# Mutating a minibinder against a C_GCAxxG_C_C family protein

Target, a C_GCAxxG_C_C family protein from Eubacteriales: MLKDVAKKYYLNGYNCAEAMLYAGDEYYQLGLDKSIFKVMAGFGGGVNTEDLCGVVSGSVALLGVLFVEKNAYGSEHIKELTKEFIEAFKKTKGSMNCKELKDQYRDEKEKCSCVVESGAAVLEEIIKGFQKTKETTM

Starting binder, 85 residues: GLKRKIRRLIRELRRFIRYFKRKERRAKGGEKFTDEDERILYSLLINLNLAKFALKEEDKEIQKKKIKNLRKFLRSVKKYIREIN

Computed backbone of the complex, before any changes:
């Protein structure tokens, strides 16, 4: 499951944003260029200000990798998919804010791994749902 | 050319998608469809979409790299099918 791979990376030296993209690359066998993972380094720790959760930023980045052909405005589905992820994530975890999520979910040993797992599970279901819809239409 | 190679990879991706969809259908009749089978099926669908993007890619070095990645992925799928049969 994507959540198991994401937790593996998160607990083995990667921040939550990095973990999401590394997990997607391994799980879906994308062969992403190593340089793309460096882009995510600054998004951990809620952009290092305890603001936007790195699971959110990393998930949105993975959706871009999977479904953006050229640019945002030329990509019909990226806006809808990111909104769908945000709505589902907020429904499941109650917040997108790093500070709030840490206060509610952080464990001394496993840090915010339950947030990583929850975000990855939501993301996998959205990807599966979208791929089913895309297949039926062509 | 590169576009011809990508079109060939797209046909191969579609062939494997049909294989796993048939396997999924048979699972309703009591055969196995594992979590790994499901992961491979959705990985095939994603890589098909990425192959379609690569077909429209204007930068030939990027196209070559995407072809290399798709071939590596398809080799892993072929290996998996051999292992479960």
């Amino acid at each position: 499951m994507l959540k198991d791979v994401a937790k593996k990376y998160y607990l083995n030296g990667y921040n939550c944003a990095e973990a999401m993209l590394y997990a997607g690359d391994e799980y879906y066998q994308l062969g992403l260029d190593k340089s793309i993972f460096k882009v995510m380094a600054g998004f951990g720790g809620g952009v290092n200000t305890e603001d936007l959760c790195g699971v959110v930023s990393g998930s949105v980045a993975l959706l871009g990798v999977l479904f953006v052909e050229k640019n945002a405005y030329g990509s019909e589905h990226i806006k809808e998919l990111t909104k769908e992820f945000i709505e589902a994530f907020k429904k499941t975890k109650g917040s997108m804010n790093c500070k709030e999520l840490k206060d509610q979910y952080r464990d001394e040993k496993e840090k915010c791994s339950c947030v990583v797992e929850s975000g990855a599970a939501v993301l996998e279901e959205i990807i599966k749902g979208f791929q089913k819809t895309k297949e039926t239409t062509m | 050319g590169l576009k011809r190679k990508i079109r060939r990879l797209i046909r191969e991706l579609r062939r494997f998608i049909r294989y796993f969809k048939r396997k999924e259908r048979r699972a309703k009749g009591g055969e196995k469809f594992t979590d790994e089978d499901e992961r491979i099926l959705y990985s095939l669908l994603i890589n098909l979409n990425l192959a379609k993007f690569a077909l429209k890619e204007e930068d030939k070095e990027i196209q070559k790299k995407k072809i290399k990645n798709l071939r590596k992925f398809l080799r892993s799928v072929k290996k998996y099918i051999r292992e479960i049969n």

The site on the target combines the stretches from Tyr27 to Asp33, Val65 to Glu69 and Ile127 to Glu135. The binder meets it mainly with helix 2, flanked by helices 1 and 3. All structures and outcomes here are computed predictions, with no affinity measurements behind them. Each mutant is made from and compared with the reference, the best design so far.

1. R39L and F73M. Binder Arg39, in helix 2, packs on target Tyr27 and hydrogen-bonds to its backbone; binder Phe73, in helix 3, rests on target Gln29. The predicted effect is negative. Both replacements keep their packing, but leucine cannot make arginine's hydrogen bond, and backbone bonds involving binder Ser43 and Leu45 also disappear. These polar losses may explain the decline.

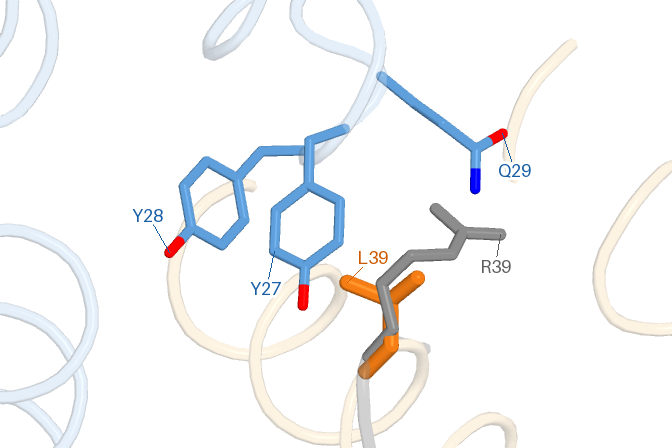
R39L near target Tyr27, Tyr28 and Gln29, with the old side chain gray, the new one orange and target residues blue. In every panel, a dashed line is a polar contact in that particular model; only those that persist from model to model count as bonds in the text.

2. Y42I and I46L. In helix 2, Tyr42 lies against target Lys128, Gln131 and Lys132, and Ile46 against target Tyr28, Leu66, Ile127 and Gln131. Together they have a positive predicted effect and become part of the reference. Ile42 touches target Tyr28 and Lys128, while Leu46 adds target Phe67. Binder Glu24 and Glu38 gain salt bridges to target Lys132, though some hydrogen bonds go. Better hydrophobic fit is plausible, but neither mutation can take sole credit.

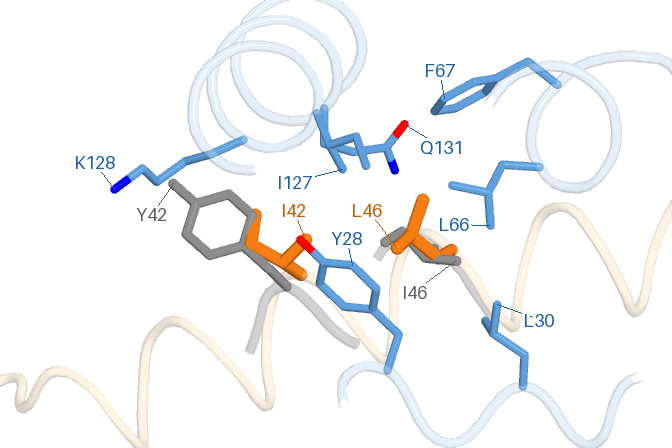
I46L and Y42I among target Tyr28, Leu66, Phe67, Ile127, Lys128 and Gln131.

3. F53R and K56R. Further along helix 2, Phe53 covers target Leu66 through Glu69, and Lys56 forms a salt bridge with that glutamate. The predicted effect is neutral. Arg56 keeps the bridge, while Arg53 hydrogen-bonds to the backbone of target Val65, Leu66 and Val68, perhaps compensating for lost aromatic packing.

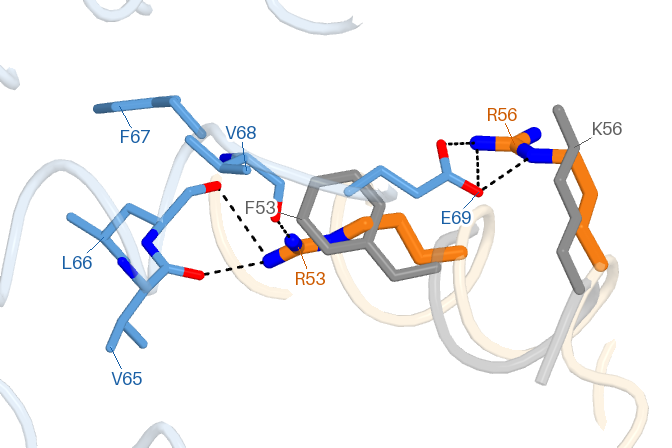
F53R and K56R beside target Val65 through Glu69.

4. I42Y and L45S. Binder Ile42 touches target Tyr28 and Lys128; Leu45, a turn away, packs on target Gln131. Here the predicted effect is strongly negative. Tyr42 leaves target Tyr28, and both salt bridges to target Lys132 vanish. Ser45 still reaches the glutamine, but offers less nonpolar surface and favors helices less, which may contribute.

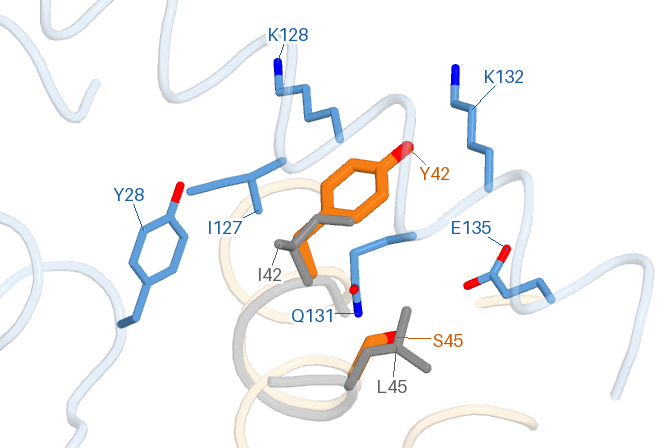
I42Y and L45S near target Tyr28, Lys128, Gln131 and Lys132.

5. S43A and K56R. In helix 2, Ser43 sits against target Tyr28 and Lys56 pairs with target Glu69. The prediction is positive, so the reference takes both mutations. Both contacts persist, and binder Arg39 gains a hydrogen bond to target Gln29. Alanine may suit a helix facing an aromatic ring better than serine, whose hydrogen bond to the target was already gone, though its contribution is not isolated.

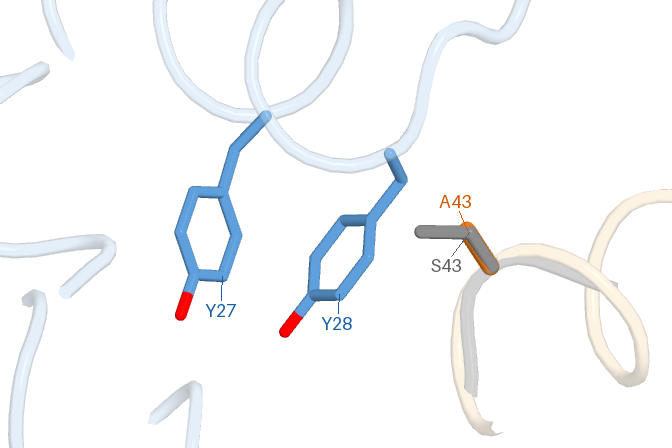
S43A next to target Tyr27 and Tyr28.

6. L50K and R56Y. Binder Leu50 only grazes target Leu30, Val65 and Leu66, while Arg56 bridges to target Glu69. A large negative effect is predicted. Lys50 packs on target Leu30, and Tyr56 finds no lasting partner. Placing a charge among nonpolar residues is probably costly, and the lost salt bridge may add to that.

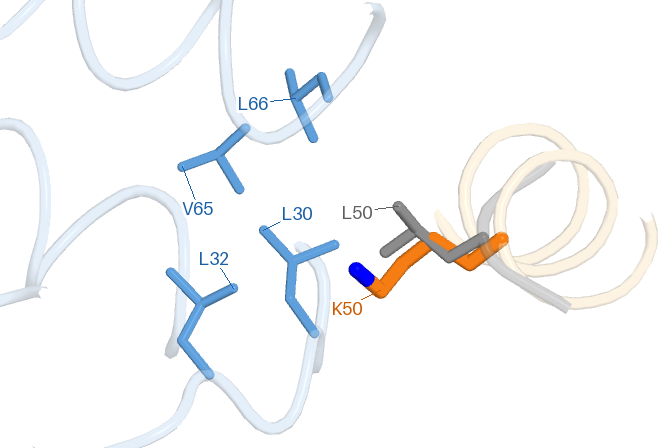
L50K facing target Leu30, Leu32, Val65 and Leu66.

7. K32P and E83A. Neither binder Lys32, in a loop, nor Glu83, in helix 3, makes sustained contact with the target. The prediction is essentially unchanged. The replacements also stay clear of the target, which probably explains the tolerance.

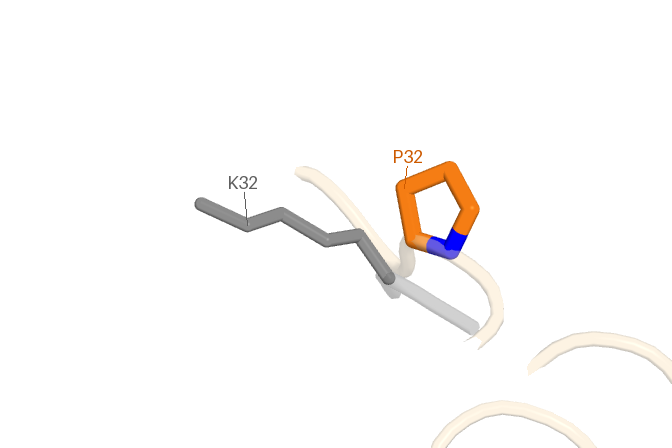
K32P, with no target residue near enough to draw.

8. L45I and F73L. Binder Leu45 and Phe73 pack on target Gln131 and Gln29, respectively. This pair is neutral in the prediction. Both contacts survive, suggesting that these glutamines accept differently shaped hydrophobic partners.

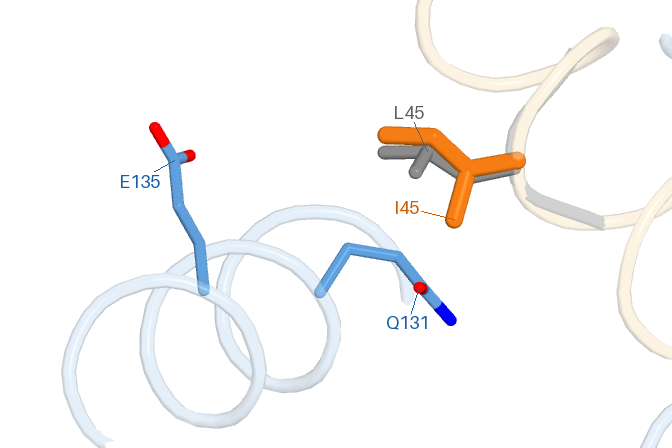
L45I near target Gln131 and Glu135.

9. R56K and E58D. Binder Arg56 pairs with target Glu69; the loop residue Glu58 has no regular partner. Little change is predicted. Lys56 only brushes the glutamate, Asp58 stays free, and binder Asn49 gains a hydrogen bond to target Gln131. The bridge thus seems dispensable here, pointing toward Lys50 as the larger problem in mutant 6.

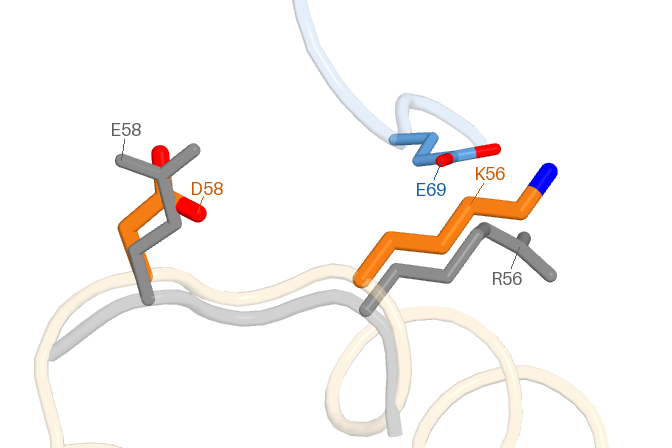
R56K and E58D, shown with target Glu69.

10. N47L and K65T. Asn47, in helix 2, hydrogen-bonds to the backbone of target Tyr28, and Lys65, in helix 3, forms a salt bridge with target Asp33. The predicted effect comes out negative. Leu47 packs on target Leu30, while Thr65 loses touch with the target. The new packing apparently cannot replace the lost polar links.

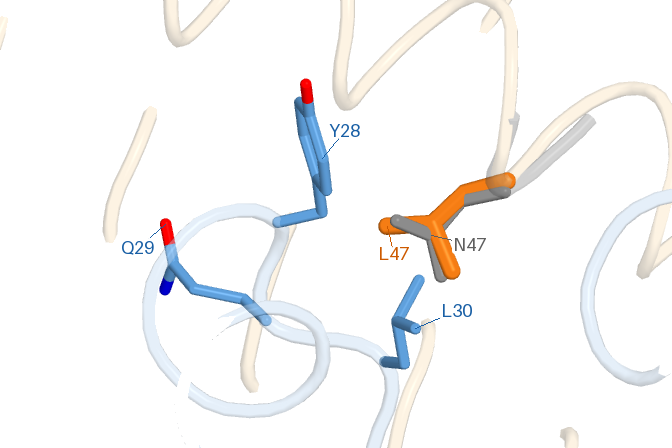
N47L beside target Tyr28, Gln29 and Leu30.

11. L45M and F53W. Binder Leu45 rests on target Gln131, and Phe53 on target Phe67, Val68 and Glu69. The predicted effect is negligible. Met45 extends to target Glu135 and Trp53 to target Leu66, so there seems to be room for longer or larger side chains, but no clear reward.

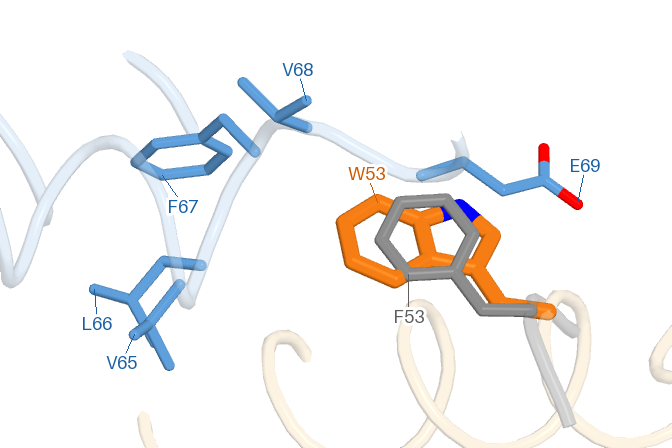
F53W against target Val65 through Glu69.

12. L46E and N49H. Binder Leu46 nestles among target Tyr28, Leu66, Phe67, Ile127 and Gln131; Asn49 hydrogen-bonds to the backbone of target Leu66. The outcome is a strongly negative predicted effect. Glu46 loses target Tyr28 but bonds to Gln131, and His49 trades its backbone bond for packing on target Phe67 and a bond to Lys134. Burying a carboxylate in a largely hydrophobic patch is the likely cost.

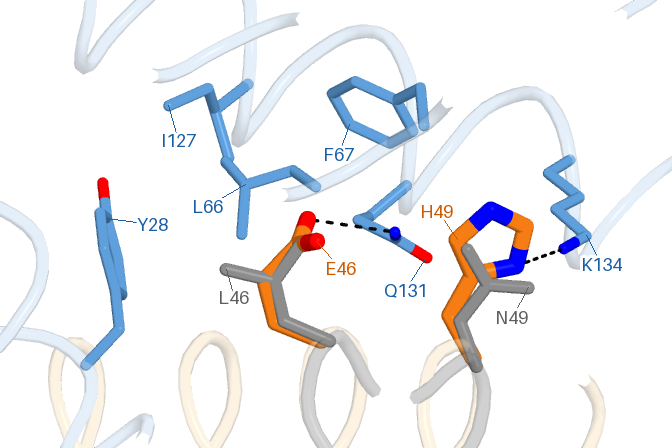
L46E and N49H among target Tyr28, Leu66, Phe67, Ile127, Gln131 and Lys134.

13. E38W and A43I. In helix 2, Glu38 bridges to target Lys128 and Lys132, and Ala43 touches target Tyr28. The prediction is sharply negative. Trp38 packs on target Lys132 but forms neither bridge. Ile43 still meets the tyrosine, while binder Ile42 loses it and Arg39 loses its bond to target Gln29. Lost charge pairing, crowding or both could be responsible.

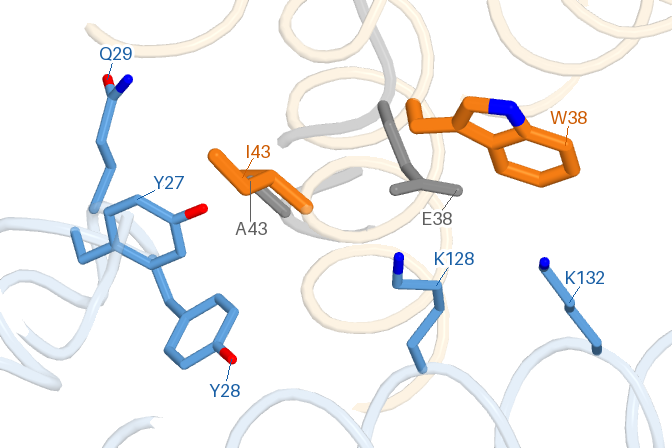
E38W and A43I near target Tyr27, Tyr28, Gln29, Lys128 and Lys132.

14. L45M and I62E. Binder Leu45 contacts target Gln131, whereas Ile62, in helix 3, has no stable contact. No appreciable effect is predicted. Met45 keeps the packing, and binder Asn49 bonds to the same glutamine. Glu62 lies near the like-charged target Asp33 without an evident net penalty.

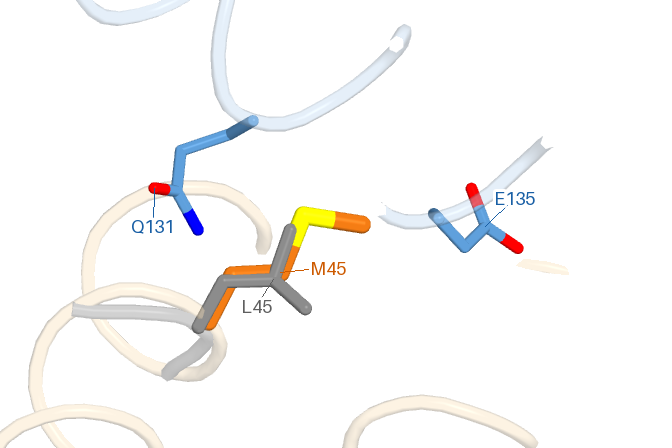
L45M near target Gln131 and Glu135.

15. R39E and N69H. Binder Arg39 hydrogen-bonds to target Gln29 and the Tyr27 backbone; Asn69, in helix 3, bonds to the backbone of target Gly31. Their predicted effect is negative. Glu39 retains only packing on target Tyr27, while His69 bonds instead to the backbone of target Gln29 and Leu30. As in mutant 1, losing arginine's hydrogen bonding is a plausible cause.

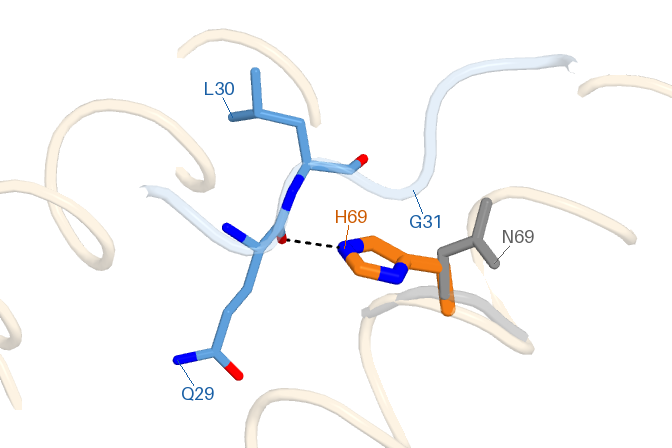
N69H beside target Gln29, Leu30 and Gly31.

16. I42Y and K66R. Binder Ile42 packs on target Tyr28, Lys128 and Gln131, and Lys66, in helix 3, bonds to the backbone of target Leu30. The predicted result is neutral. Tyr42 gives up target Tyr28, while Arg66 keeps the bond. Tolerance of tyrosine here casts suspicion on Ser45 in mutant 4, although the backgrounds differ.

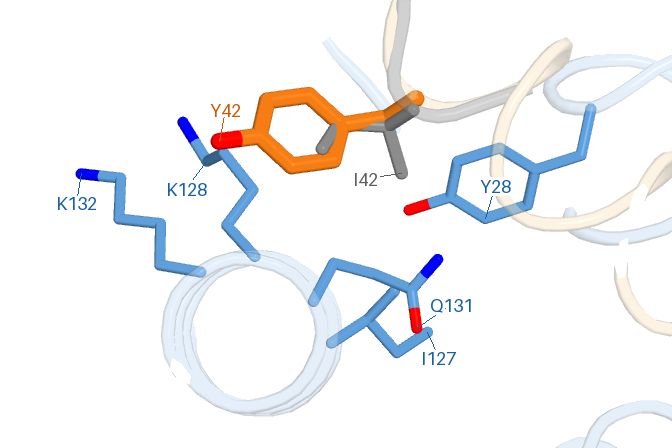
I42Y near target Tyr28, Lys128, Gln131 and Lys132.

The best design is mutant 5, carrying Y42I, S43A, I46L and K56R. It is predicted to be far better than the start, with a confidently modelled interface.

Final binder: GLKRKIRRLIRELRRFIRYFKRKERRAKGGEKFTDEDERILIALLLNLNLAKFALREEDKEIQKKKIKNLRKFLRSVKKYIREIN

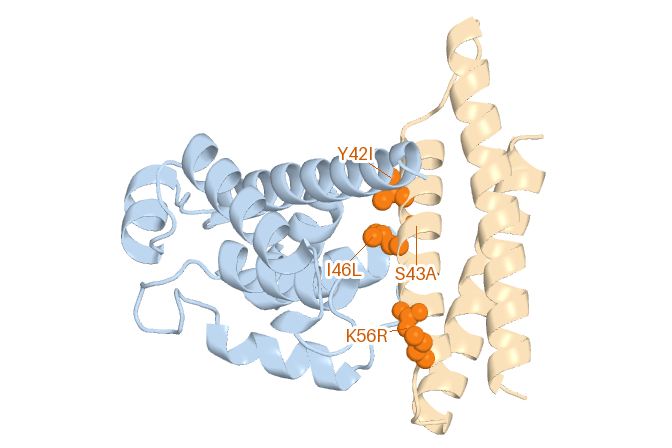
The final complex, with the target pale blue, the binder pale orange and side chains that differ from the start as orange spheres.

The predictions favor a hydrophobic center on binder helix 2: leucine at 46 against target Tyr28, Leu66, Phe67 and Ile127, a small residue at 43, and nonpolar side chains at 45 and 50. Around it they favor polar partners: binder Glu38 for target Lys128 and Lys132, Arg39 and Asn47 for the backbone of target Tyr27 and Tyr28, and Lys65 for target Asp33. Binder positions 42, 53, 56 and 73 allow some variety. Since mutations came in pairs, these assignments are inferences, but the predictions argue against charge at 46 or 50, bulk at 43, serine at 45 and removing the polar links at 38, 39, 47 and 65.